Student: The target is an alpha/beta hydrolase from Gammaproteobacteria.

Target sequence: YPQQKTFDVQKRAYDYTPTPSAEFQAQGKYKYGGADQFIAFLNNELKPEIAKQFPINSQQQSLYGHSFGGLFVLYHFFQKPTAFQRYFAASPSLWFDQGMLFGELEQWQSQKQTVFAMLMTTGGT

Starting minibinder: MKIEIFLVKSLEEYKEALELIGEEDALPLPLPFDKKAKDKEIKSLIVRLSGKYGLIIFFEIEN

Structure prediction before any mutation:
Amino acid sequence: YPQQKTFDVQKRAYDYTPTPSAEFQAQGKYKYGGADQFIAFLNNELKPEIAKQFPINSQQQSLYGHSFGGLFVLYHFFQKPTAFQRYFAASPSLWFDQGMLFGELEQWQSQKQTVFAMLMTTGGT
Amino acid sequence: MKIEIFLVKSLEEYKEALELIGEEDALPLPLPFDKKAKDKEIKSLIVRLSGKYGLIIFFEIEN
Repeated sequence: YPQQKTFDVQKRAYDYTPTPSAEFQAQGKYKYGGADQFIAFLNNELKPEIAKQFPINSQQQSLYGHSFGGLFVLYHFFQKPTAFQRYFAASPSLWFDQGMLFGELEQWQSQKQTVFAMLMTTGGT
Repeated sequence: MKIEIFLVKSLEEYKEALELIGEEDALPLPLPFDKKAKDKEIKSLIVRLSGKYGLIIFFEIEN
């Protein structure tokens, strides 16, 4: 049960971003690169704990995020696409590390993989 | 980490929960809130992590 802090932005920047290039990190305002650990937290700790307390339908789970959270949603999808059934990335911060996730998207599309439901928006679509 | 849990039982409660967490206008209505569900009782958990503009997980509840 973490202590309340006044700088949630720093925590979100760390938890929601993959490891950036050294150049991007050196120029960045926040520490980045915690997304893999946060993926593990969501799937190995948070979801099991919720399942203990509520009769959840494990086949109807959705992950939503905005800005850096939207970037995380895309990253989570590329890393573990079956962990959730729906992914919603609102105004994802695709500028992160000079568009590093566009490369992931390009590779994903070229591999003839099964497509899950994915929705991206830019301010209201 | 701040974890907030909202138990919602209808589309109206779902919209009210989104208003409280500040995502009402930025979030399309995700499943299970399709057009066919607007007049039916629904049961969902909305779990918000790290406060406003944080990450949101939607869990449908069986029964």

Every structure and outcome here is computed rather than measured.

How does the binder mutation P30F fare?

Tutor: It comes out behind the starting design, our template, in the prediction. Pro30, in the binder's second helix, rests against the target's Phe88. A bulky phenylalanine may not fit there, but the mutant has no reliable placement to confirm that.

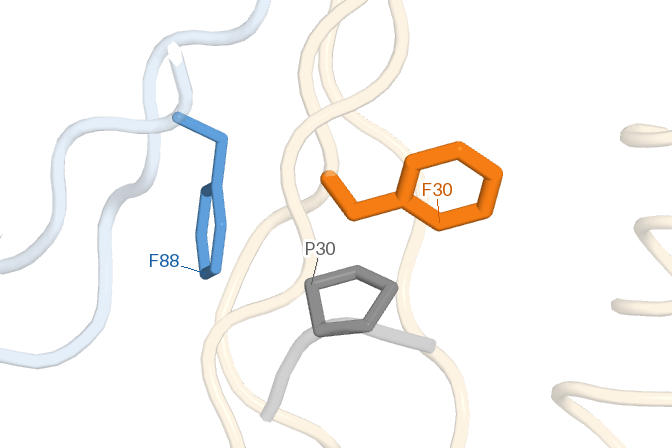
P30F overlaid on the template's pose near target Phe88, with the old side chain gray, the new one orange and the target's residues blue. In every panel, a dashed line is a polar contact in that particular model; the description keeps to bonds found in a majority of the models.

Student: What about L45M with L55S?

Tutor: That design comes out far behind, with no dependable pose. In the template, Leu45 on strand 2 touches target Ile50 and Phe54, while Leu55 on strand 3 nestles among target Tyr16, Leu63, Gly69 and Phe72. A small, polar serine would probably fill that hydrophobic site poorly, though the methionine may contribute too.

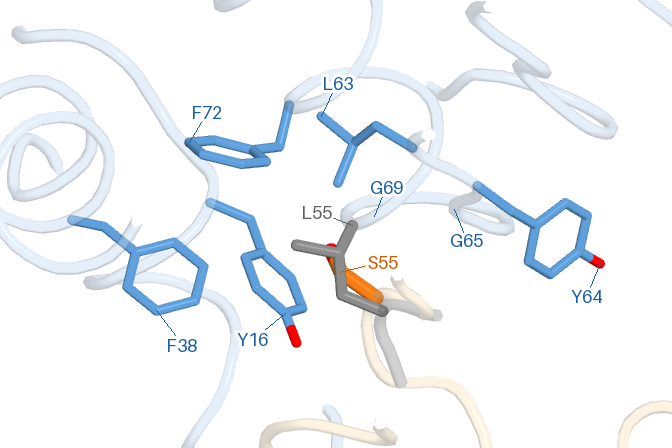
L55S among target Tyr16, Leu63, Gly69 and Phe72.

Student: And L45K with E60L?

Tutor: The prediction puts it behind, and its position is uncertain. Lysine brings a charge to where Leu45 meets the target's nonpolar Ile50 and Phe54. Leucine replaces strand 3's Glu60, whose backbone hydrogen-bonds to those of target Asn57 and Gln60. Either mutation could be responsible.

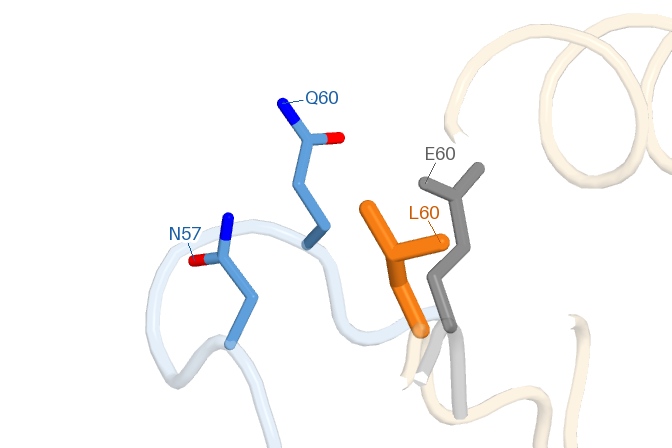
E60L beside target Asn57 and Gln60.

Student: What do S50R and I56L do?

Tutor: They come out about level, so the template stays. The binder's loop residue Ser50 touches target Arg12 and makes a backbone hydrogen bond with it, whereas arginine finds no lasting partner. Leu56, like the isoleucine it replaces, lies against target Tyr64 and pairs with its backbone. Elsewhere, gains such as binder Ile3 meeting target Leu46 may offset the losses.

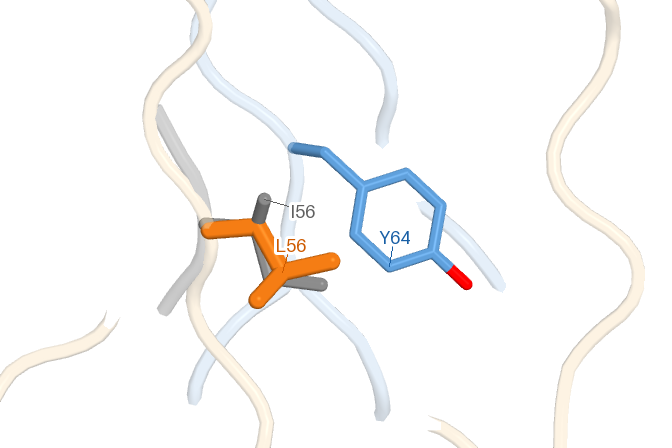
I56L beside target Tyr64.

Student: How about L49A with E62D?

Tutor: This design falls behind and cannot be placed confidently. Alanine trims away most of the strand 2 side chain that reaches target Phe38 and Leu46. Aspartate shortens the binder's Glu62, which rests on target Asn57 and pairs with the backbone of target Pro55. Lost packing is plausible at either site.

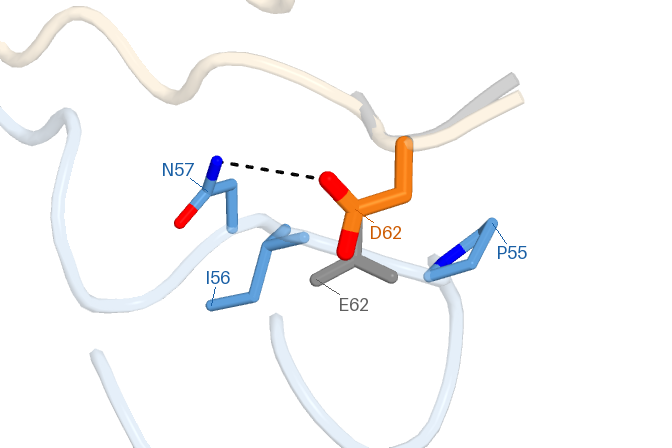
E62D near target Pro55, Ile56 and Asn57.

Student: And I56N with E60K?

Tutor: It also comes out behind, without a trustworthy pose. Both positions belong to the binder strand that pairs with the target's backbone. Asparagine favors strands less than isoleucine does and offers target Tyr64 a polar surface, while lysine reverses a charge. Their effects cannot be separated here.

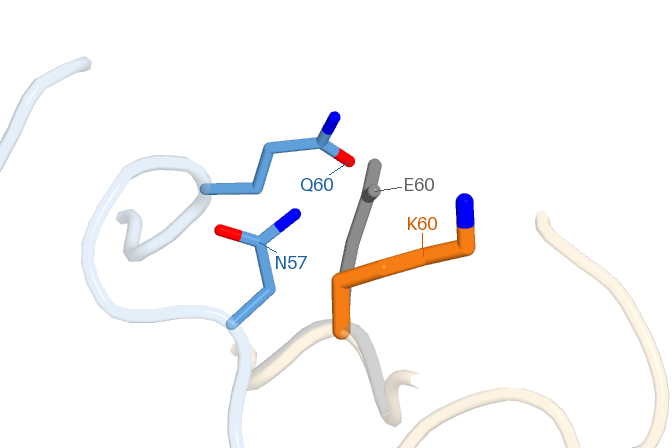
E60K beside target Asn57 and Gln60.

Student: What happens with L55E and E60N?

Tutor: The pair lands behind in the prediction. Glutamate would put a charge into the hydrophobic site around target Leu63 and Phe72, which is usually costly. That remains an inference, since the pose is unsettled and the binder's neighbor to target Gln60 changes too.

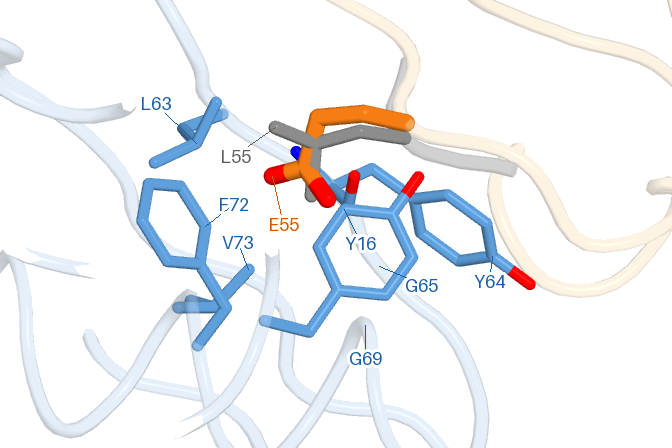
L55E among target Tyr16, Leu63, Gly69 and Phe72.

Student: What about P30V with K35I?

Tutor: This design comes out ahead and becomes the template. Both mutations lie in helix 2. Where proline leans on target Phe88, valine only grazes target Tyr64, and binder position 35 has no stable contact before or after. The contacts do not explain the gain.

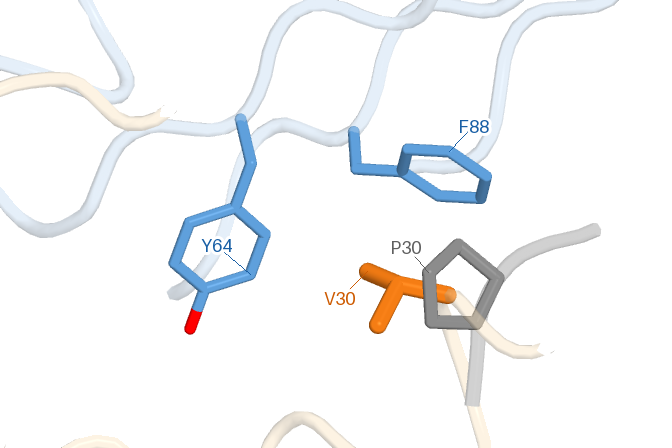
P30V near target Tyr64 and Phe88.

Student: On that template, how do G54D and E60L fare?

Tutor: They come out far behind, with no clear placement. The binder's loop residue Gly54 just brushes target Arg12 and Tyr16. Glycine may allow a bend that aspartate resists, but the leucine beside target Gln60 could equally be the cause.

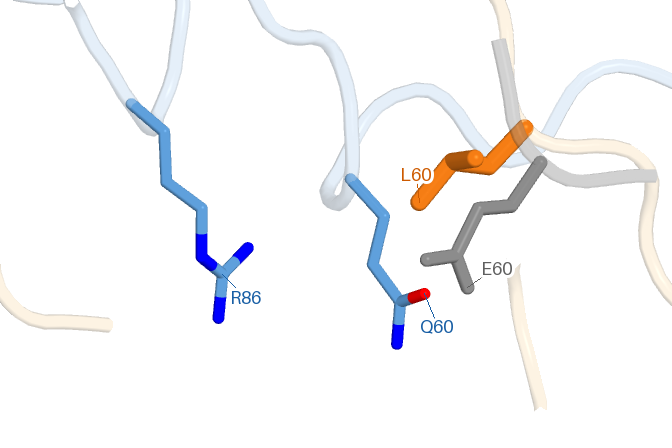
E60L near target Gln60 and Arg86.

Student: And L45I with E62T?

Tutor: The prediction leaves that design far behind. Binder Leu45 touches target Phe54, while binder Glu62 pairs with the backbone of target Pro55 and lies against its neighbors Ile56 and Asn57. Both replacements branch close to the backbone and might fit awkwardly, though no reliable structure shows this.

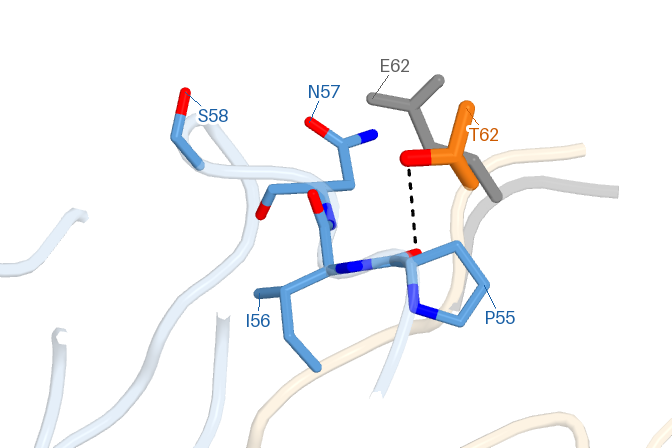
E62T near target Pro55, Ile56, Asn57 and Ser58.

Student: What does E60L do alone?

Tutor: It comes out far behind, so this mutation is enough to unsettle the current template's pose. Leucine could in principle keep the backbone bonds to target Asn57 and Gln60, which suggests that glutamate's side chain matters in this setting. The contacts do not say how.

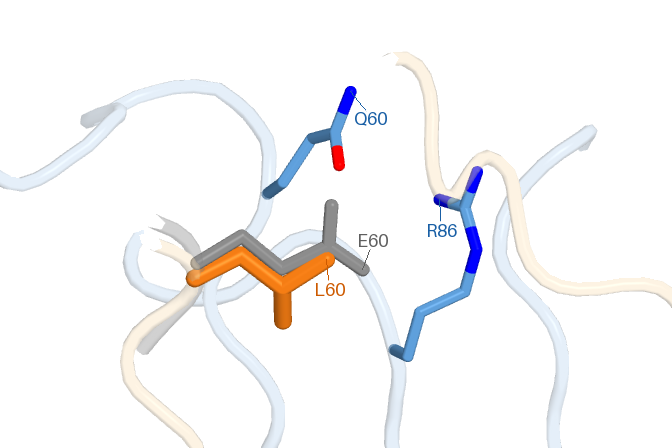
E60L with target Gln60 and Arg86.

Student: How about G51E?

Tutor: That one ends up far behind too, and its placement is uncertain. The binder's Gly51 holds no steady contact with the target, so the cause may be its loop's shape. Glycine adopts backbone angles that glutamate finds difficult.

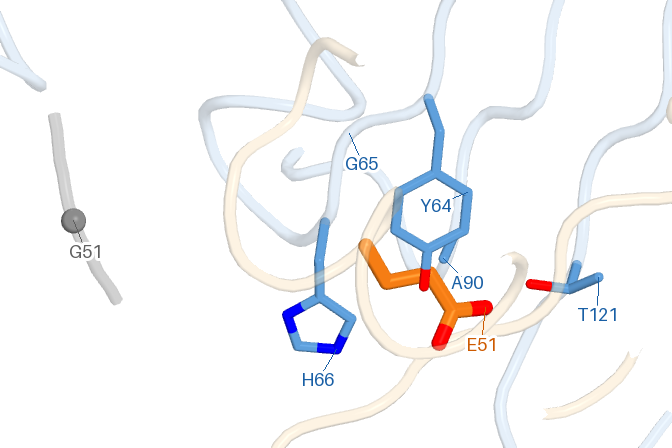
G51E overlaid on the template's pose, with target Tyr64, Gly65 and His66.

Student: And P32A with K52Y?

Tutor: Together they come out far behind, without a convincing pose. Neither Pro32 in helix 2 nor Lys52 in the loop before strand 3 touches the target consistently, so the contacts offer no explanation.

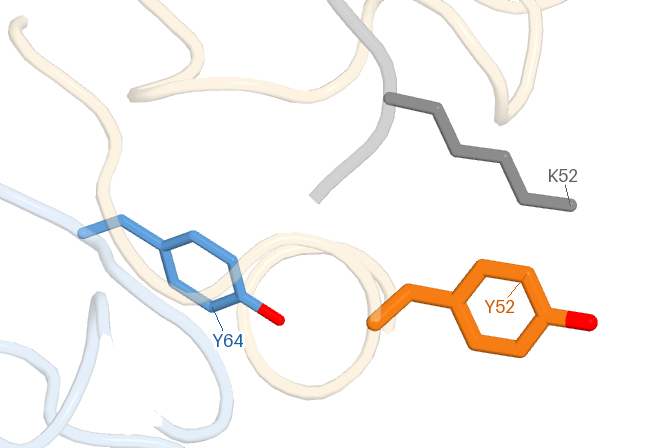
K52Y overlaid on the template's pose, with target Tyr64.

Student: What about K52Y with E60L?

Tutor: This design comes out ahead in the prediction and is the new template. Unlike the lysine, Tyr52 settles against target Lys11, Asp15, Tyr16 and Phe38, with a hydrogen bond to Asp15 and a backbone hydrogen bond to Tyr16. A ring bearing a hydroxyl suits such a mixed polar and aromatic patch. Binder Leu60 keeps the backbone pairing with target Asn57 and Gln60. Among other shifts, binder Glu23 gains a hydrogen bond to target His66, and binder Leu49 loses touch with target Leu46.

Since E60L alone falls far behind, adding the tyrosine makes the difference here. Yet K52Y with P32A also falls far behind, so its benefit appears to depend on context.

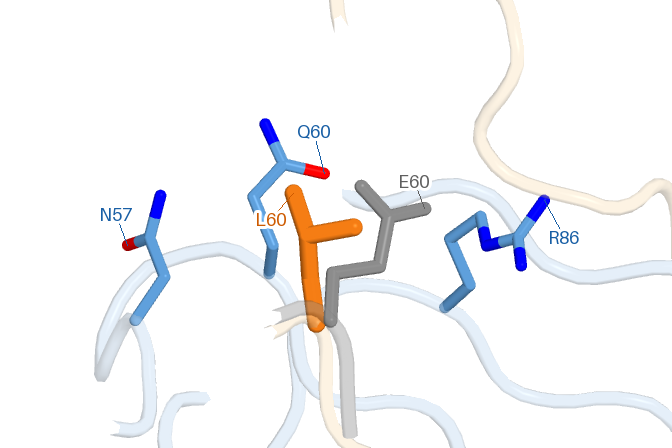
E60L near target Asn57, Gln60 and Arg86.

Student: How does I57V fare?

Tutor: It comes out roughly even, and the template keeps isoleucine. Both side chains reach target Phe84 from strand 3, so this position seems to tolerate a slightly smaller branched residue.

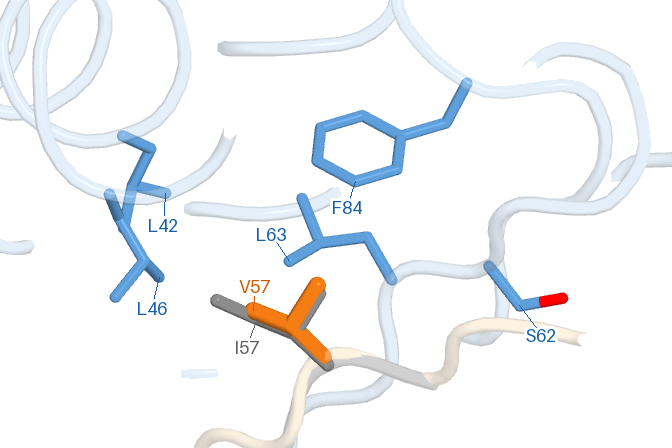
I57V among target Leu42, Leu46, Leu63 and Phe84.

Student: And V30I with V47Y?

Tutor: The prediction puts them far behind, with no dependable placement. In this template, binder Val30 sits against target Tyr64 and Phe88, and Val47 on strand 2 skims target Ile50. Both mutations add bulk, so crowding at either site is possible.

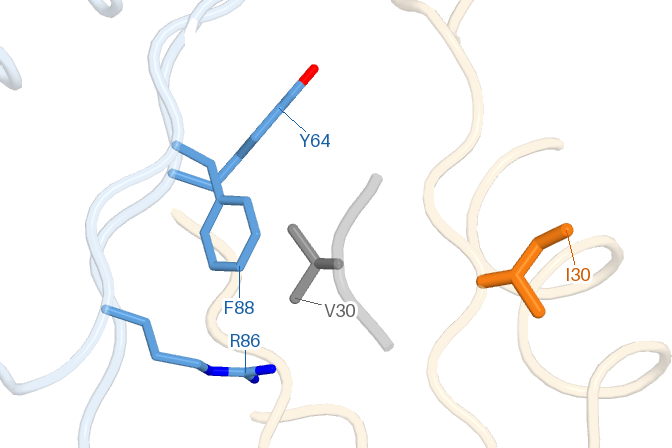
V30I overlaid on the template's pose, near target Tyr64, Arg86 and Phe88.

Student: What does I5K do?

Tutor: It comes out ahead and is carried forward. Ile5 on strand 1 touches target Ile50 and Phe54. Lysine gives up Phe54, keeps Ile50 and adds a hydrogen bond to target Gln53, probably because its long carbon chain can cover a nonpolar surface while its amine reaches a polar partner. Binder Phe33, Leu45 and Leu49 also pick up contacts with target Phe88, Ile50 and Leu46, respectively.

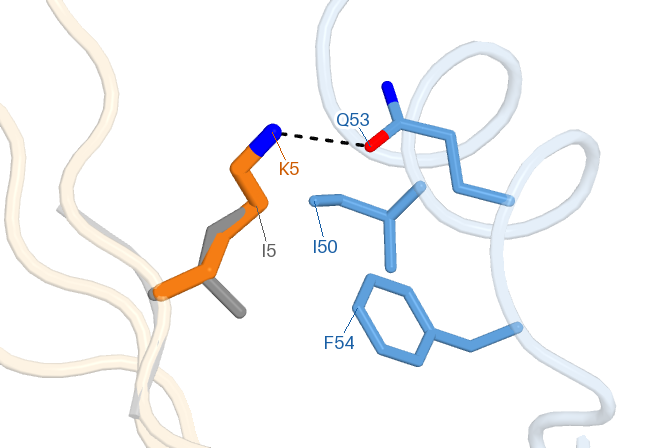
I5K near target Ile50, Gln53 and Phe54.

Student: Which design is best overall?

Tutor: That one, carrying I5K, P30V, K35I, K52Y and E60L. It comes out far ahead of the start, with a confidently predicted interface.

Final sequence: MKIEKFLVKSLEEYKEALELIGEEDALPLVLPFDIKAKDKEIKSLIVRLSGYYGLIIFFLIEN

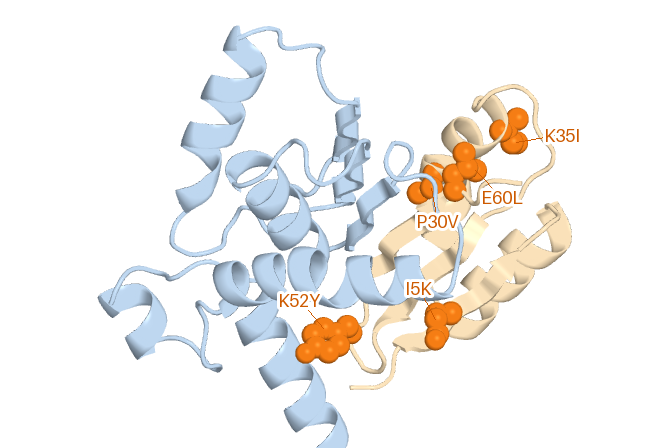
The final complex, with the target pale blue, the binder pale orange and side chains that differ from the start as orange spheres.

Student: So what does this target want from a binder?

Tutor: The predictions favor an extended stretch that pairs backbone to backbone with the target: binder Gly54, Ile56, Phe58, Leu60 and Glu62 run along target His66, Tyr64, Ser62, Gln60, Asn57 and Pro55.

Around it, they favor hydrophobic side chains. Binder Leu55 fills the site by target Leu63 and Phe72, isoleucine or valine at binder position 57 meets target Phe84, and binder Leu45, Leu49 and Phe59 cover the target surface from Phe38 to Ile56. Binder Val30 and Phe33 rest on target Phe88. Where the surface turns polar, the preference is for side chains that both pack and hydrogen-bond, such as Tyr52 at target Asp15 and Lys5 at target Gln53.

The predictions argue against glutamate in place of the binder's Gly51, and against Leu60 without Tyr52. Less certainly, because those mutations come in pairs, they discourage polar residues at binder positions 55 and 56, shrinking Leu49 and replacing Leu45. At position 30, they favor staying smaller than phenylalanine.